The target is a bacterial O-acetyl-ADP-ribose deacetylase.

Target sequence: MALSIIYGDITKVKADAIVNAANSSLLGGGGVDGAIHKAAGKELLNECLTLNGCKTGEAKITKGYNLPSKYVIHTVGPVWTKGSKAEMKMLKNCYINSLILAKEYNCKHVVFPLISSGAYGCPKNIALEIAQDTIEEFLSKNDMEVQIILYN

Starting minibinder: QEYEYEDDEGYYGADSEEMRERRKRVLRREYERIVKVLWERGSELSPKQMKFYLNILEELEELLEELQ

Predicted structure:
Amino acid sequence: MALSIIYGDITKVKADAIVNAANSSLLGGGGVDGAIHKAAGKELLNECLTLNGCKTGEAKITKGYNLPSKYVIHTVGPVWTKGSKAEMKMLKNCYINSLILAKEYNCKHVVFPLISSGAYGCPKNIALEIAQDTIEEFLSKNDMEVQIILYN
Amino acid sequence: QEYEYEDDEGYYGADSEEMRERRKRVLRREYERIVKVLWERGSELSPKQMKFYLNILEELEELLEELQ
């Protein structure tokens, strides 16, 4: 199966890449971002400082360091207000650009959180629908195993 | 902290004042994280890098004002 949903802690998943719901600075934060930085260790911050941030909708890749995953792909979702066309496009671009990077680095197994969900304000059902639709479109043309990881 | 991911009540109830306050709290935490890194490691940054992070702080201040 190319796309599936799992439940758990993304910092414990063994994959080629896990995706970090980052902020534009790439310096860490709360939630998933904080947990990823904590589990990876300080070398992740050192590499992120060399990247000079990341624009909303874009993605950048780093090593996974002490994480079980080989890579971390950092992507920056929009702060969701009314779900404008621009917000929708930027959120879709997070998935697209992350998957393009994963493909460029020969990743066969990639795990995503719901980007822009929670405190960034995108309702969970909308965030999940956008993630599934965008990833499924990519997988129609590419061979990869992708999982969306949700908290219980 | 796991706060940002889970506490939505679903789409149909999600535009509450509580959700707006939660967004503000996360943006403030992001602001504070950048300030902390700049304080601790600012001497390692070029002037262009410093300006980049200071511009992000300004953008966060504007977003927080809009969410009031």

All structures and binding outcomes here are predictions from modeled interfaces, not measurements.

The first mutant has methionine in place of Val26 and phenylalanine in place of Arg29, both in the binder's first helix, and predicted binding improves. Met26 keeps valine's contacts with target Ala119 and Tyr120, while Phe29 lies against target Gly29 and Gly30, a loop that arginine only grazed. Glycines leave backbone exposed, which may suit a flat ring, but the pose also shifts and neither replacement is tested alone. This becomes the parent sequence.

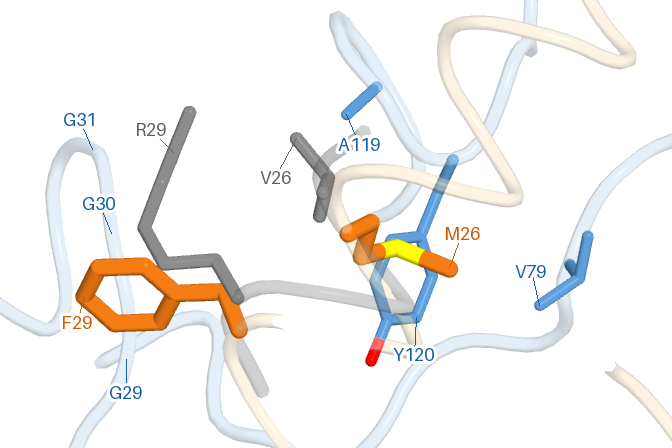
Replacements at 26 and 29 near target Gly29, Gly30, Ala119 and Tyr120, with old side chains gray, new ones orange and target residues blue. Only one of the repeated predictions is pictured each time, with dashes for its possible hydrogen bonds; a bond that most other predictions lack is treated as absent in the text.

Phenylalanine in place of Arg33, with lysine in place of Leu45 in the binder's connecting loop, would seem to leave affinity far lower. Arg33 had hydrogen-bonded to the backbone of target Leu27, and binder Leu45 had lightly touched target Leu49. The mutant cannot be placed reliably on the target, so no new contacts explain the loss.

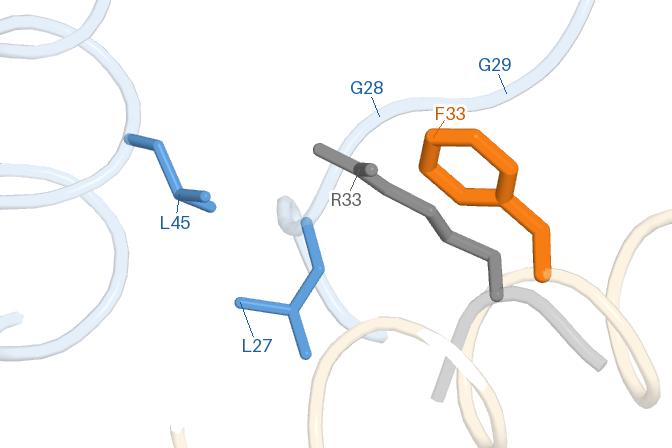
Phenylalanine in place of Arg33, near target Leu27 and Gly28.

With tyrosine in place of Glu30 and glutamine in place of Arg33, the predicted advantage goes to the parent sequence. Tyr30 rests against target Asn23, Gly29 and Tyr120 but lacks glutamate's hydrogen bond to Tyr120. Gln33 keeps the backbone bond to target Leu27 but loses the packing there. Either loss could matter.

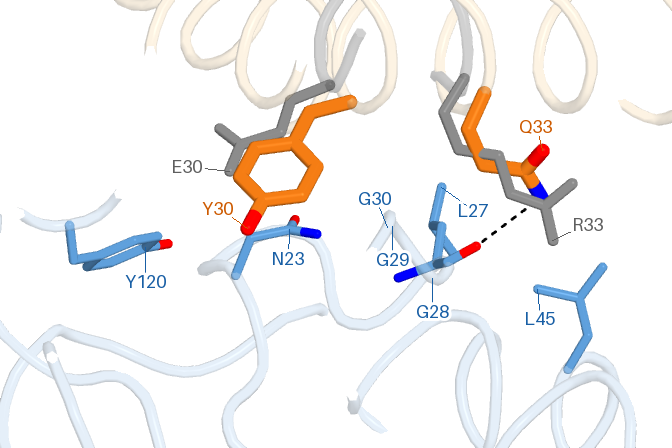
Replacements at 30 and 33 near target Asn23, Leu27 and Tyr120.

Given isoleucine in place of Met26 and, in the second helix, tyrosine in place of Phe52, modeled binding deteriorates. Tyr52 retains contact with target Asn52 and Gly53 and adds hydrogen bonds to the backbone of target Ser24 and Cys54. The shorter, branched Ile26 no longer reaches target Tyr120, which may outweigh those bonds.

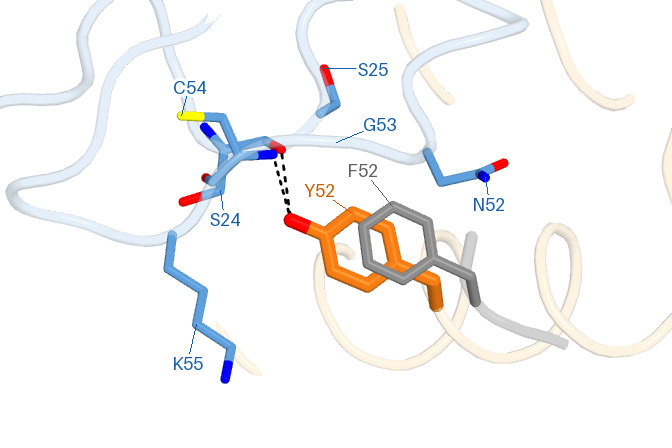
Tyrosine in place of Phe52, near target Ser24, Asn52, Gly53 and Cys54.

Glutamate in place of Arg33 and leucine in place of Gln49 appear to leave predicted affinity much lower. Glu33 meets target Gly28 instead of Leu27, and binder Leu49, in the second helix, touches target Asn52 but cannot reproduce glutamine's bond to the backbone of target Leu49. The pose shifts, and packing gained elsewhere apparently fails to offset the lost hydrogen bonds.

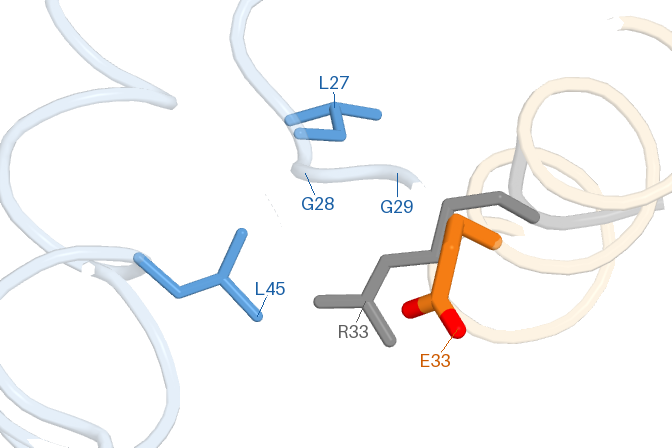
Glutamate in place of Arg33, near target Leu27 and Gly28.

Glutamine in place of Glu30, with leucine in place of Arg41, gives a predicted tie with the parent sequence, which is retained. Gln30 stays against target Asn23 without the bond to Tyr120. Leu41 gives up arginine's hydrogen bond to target Asn46 and only brushes that helix, while binder Val37 gains contact with target Leu45.

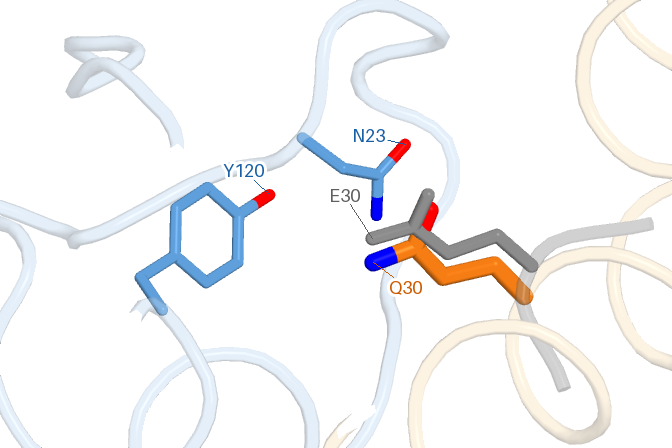
Glutamine in place of Glu30, near target Asn23 and Tyr120.

With glutamine in place of Glu30 alone, computed binding improves, and the replacement is carried forward. The contacts do not explain this, since packing on target Asn23 persists and the Tyr120 bond is again absent. A neutral amide may be cheaper to bury than a carboxylate. Comparison with the preceding mutant suggests that Leu41 canceled the gain, perhaps by removing the bond to target Asn46.

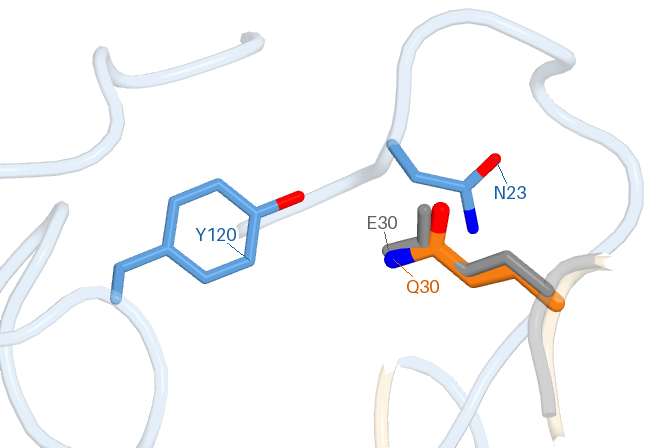
The single replacement of Glu30 by glutamine, beside target Asn23 and Tyr120.

Proline in place of Tyr5 would seem to leave affinity where it was. In the binder's N-terminal loop, proline touches target Tyr151 where tyrosine had no stable partner, but this contact apparently adds little and Tyr5 stays.

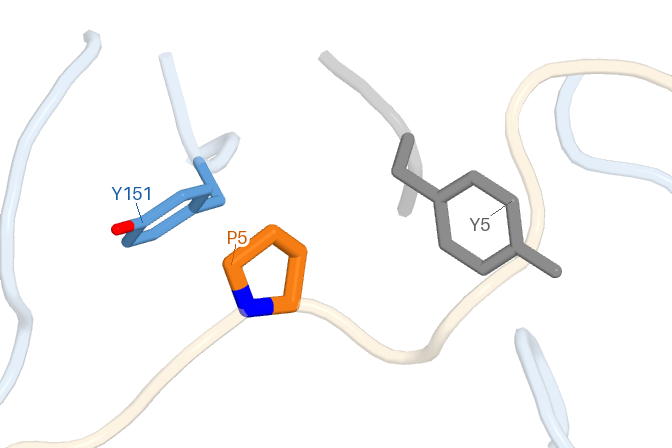
Proline in place of Tyr5 near target Tyr151, with the old binder overlaid on the new pose.

With alanine in place of Phe52 and histidine in place of Ile56, the parent sequence has a large predicted advantage. Ala52 loses the ring's contacts with target Asn52 and Gly53, His56 meets target Ser24 rather than Ser25, and the pose moves. The second helix probably needs nonpolar bulk against these loops.

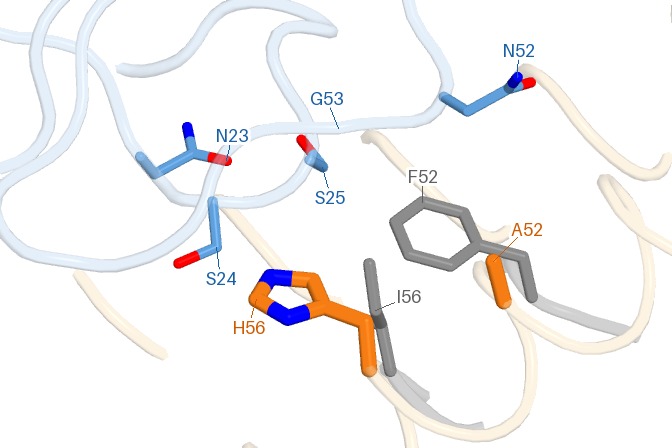
Replacements at 52 and 56 near target Ser24, Ser25, Asn52 and Gly53.

With methionine in place of Asp8 and alanine in place of Arg33, predicted binding improves, and both enter the parent sequence. Met8 grazes target Pro123, where aspartate had no lasting contact. Ala33 gives up the backbone bond and only skims target Leu27 and Gly28, so arginine is dispensable in this setting. A small, helix-favoring residue may let the binder settle into its shifted pose, although Met8 could also contribute.

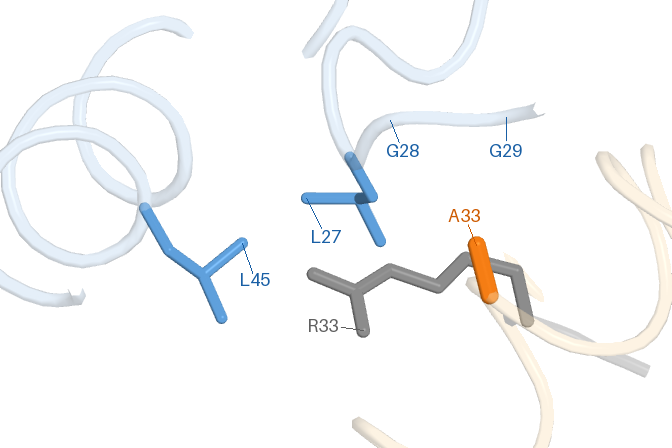
Alanine in place of Arg33, near target Leu27 and Gly28.

Histidine in place of Met26 and arginine in place of Phe29 seem to leave modeled affinity unchanged, and neither is kept. His26 still contacts target Ala119 and Tyr120, and Arg29 now covers target Gly29 and Gly30, so coverage may matter more than residue type. The pose shifts, and binder Gln30 loses a bond to target Tyr120 that is present in the current parent.

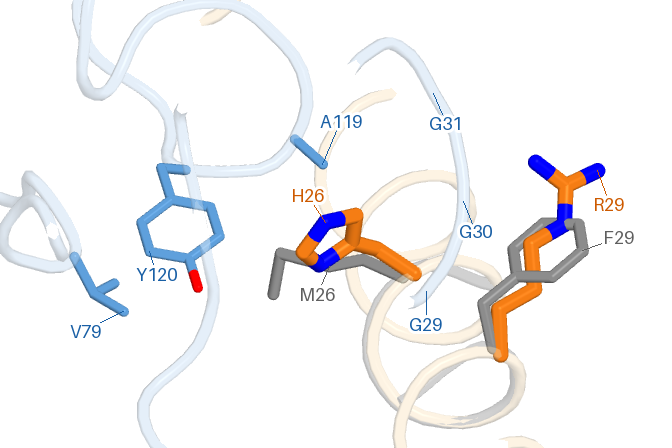
Replacements at 26 and 29 near target Gly29, Gly30, Ala119 and Tyr120.

With leucine in place of both Arg23 and Phe52, the predicted advantage goes to the mutant, which becomes the parent sequence. Leu23 keeps arginine's contact with target Val79 and adds Tyr120, a plausible fit to two largely nonpolar side chains. Leu52 holds target Asn52 but releases Gly53, and in the shifted pose binder Met26 reaches target Gly30. The separate contributions are unresolved.

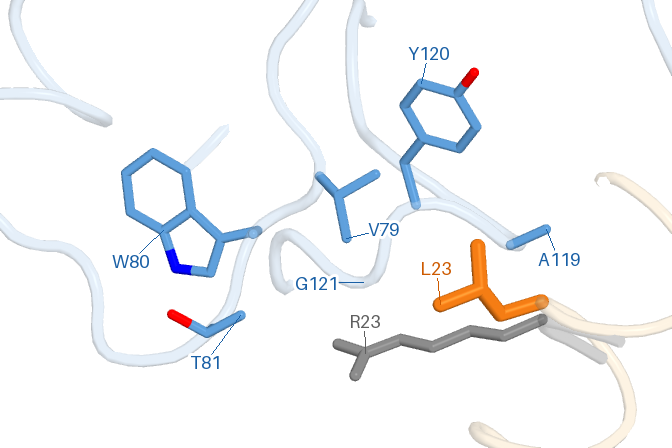
Leucine in place of Arg23, near target Val79 and Tyr120.

With aspartate in place of binder Leu45, computed binding deteriorates sharply, and no reliable pose emerges. The leucine's faint contact with target Leu49 hardly explains this. Both charged replacements tried here accompany an uncertain pose, so leucine may support the loop between the binder's helices.

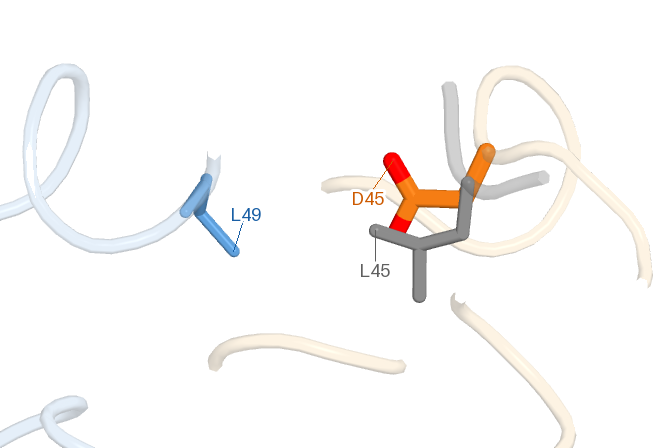
Aspartate in place of binder Leu45 near target Leu49, with the mutant overlaid on the earlier pose.

Aspartate in place of Glu2 and proline in place of Gly10 would seem to leave affinity about the same, and are not retained. Position 2 has no stable target contact with either residue. The pose shifts, Pro10 newly meets target Lys124 and binder Tyr11 meets target Gly121, without evident benefit.

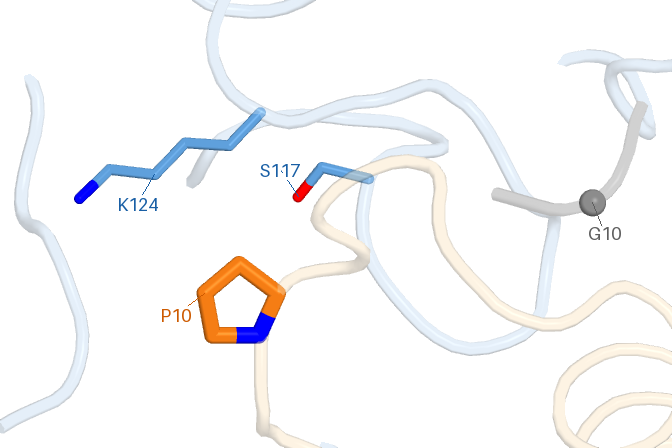
Proline in place of Gly10 near target Ser117 and Lys124, with the old binder overlaid on the new pose.

Proline in place of Tyr5, now with aspartate in place of Tyr12, ties with the parent sequence in predicted binding, and the parent stands. Neither tyrosine held the target, whereas Pro5 touches target Tyr151 and Asp12 touches target Lys124. Binder Met8 also reaches target Gly31, Val32 and Tyr151 as the pose moves. Extra N-terminal contacts again appear to count for little.

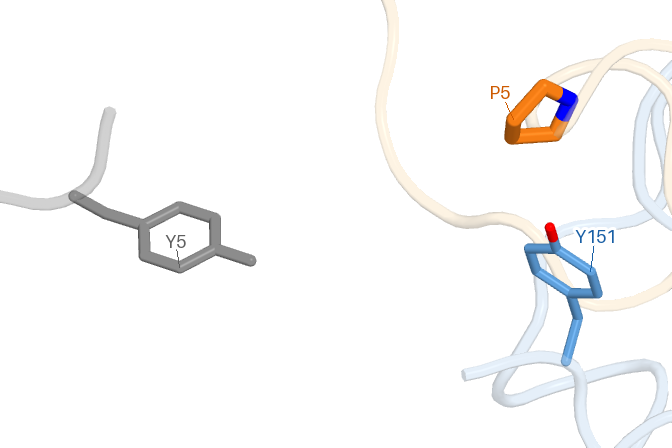
Proline in place of Tyr5 beside target Tyr151, with the old binder superposed on the new pose.

With leucine in place of Asp7, modeled binding holds steady. Neither side chain engages the target consistently from this loop, and Asp7 remains.

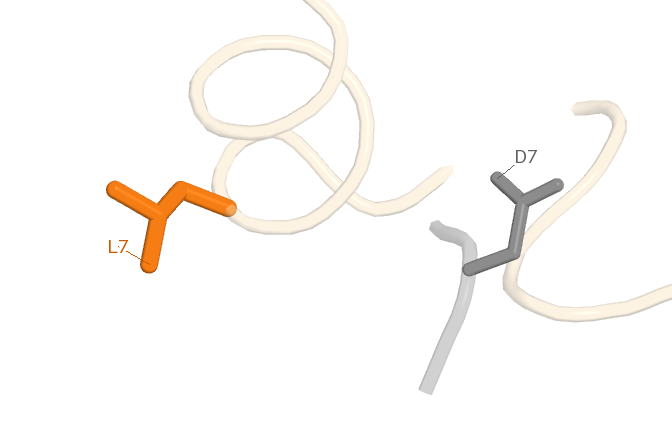
Leucine in place of Asp7, with the old binder overlaid on the new pose and no target residue near enough to draw.

Tyrosine in place of Leu23 and glycine in place of Leu52 would seem to leave affinity far lower, and both leucines stay. Tyr23 keeps target Val79 but loses Tyr120. Gly52 loses target Asn52 and may also weaken its own helix, echoing the loss seen when alanine occupied this position.

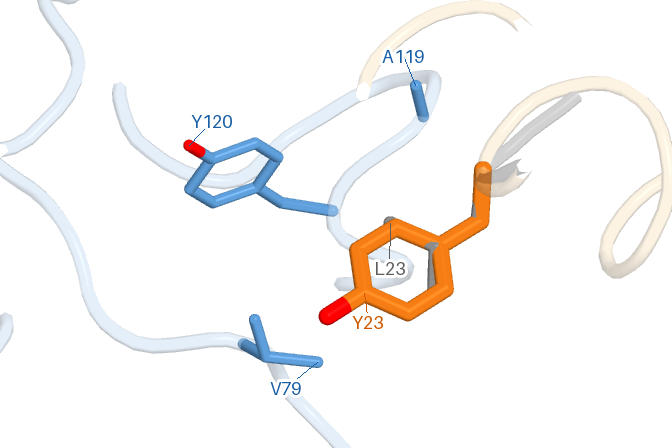
Tyrosine in place of Leu23, near target Val79, Ala119 and Tyr120.

The best design is the mutant that introduced the two leucines. It carries Met8, Leu23, Met26, Phe29, Gln30, Ala33 and Leu52, has a confidently modeled interface, and is predicted to bind far better than the start.

Final sequence: QEYEYEDMEGYYGADSEEMRERLKRMLRFQYEAIVKVLWERGSELSPKQMKLYLNILEELEELLEELQ

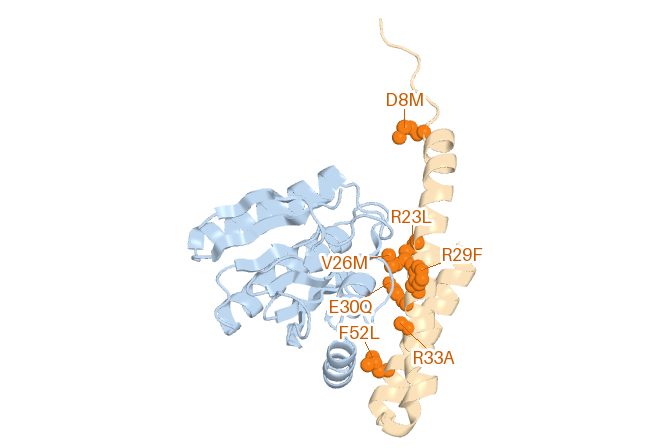
The final complex, with the target pale blue, the binder pale orange and side chains that differ from the start as orange spheres.

The predictions favor a first helix that covers target Val79, Ala119, Tyr120 and the Gly29–Gly30 loop. Leucine suits binder position 23, and 26 and 29 take side chains long enough to span these surfaces, such as methionine and phenylalanine. Neutral glutamine is preferred at 30, against target Asn23 and Tyr120, and alanine suffices at 33. Binder Ile34, Val37, Tyr53 and Ile56 pack around target Ser25 and Leu27, and position 52 appears to need a substantial nonpolar side chain against target Asn52. Binder Arg41 and Gln49 supply hydrogen bonds that seem worth keeping, to target Asn46 and to target Leu49 and Asn52, respectively.

The models disfavor charge at binder position 45 and, on evidence from paired replacements only, alanine or glycine at 52 and changes at 23 or 26 that lose target Tyr120. Added contacts near the binder's N-terminus bring little predicted gain.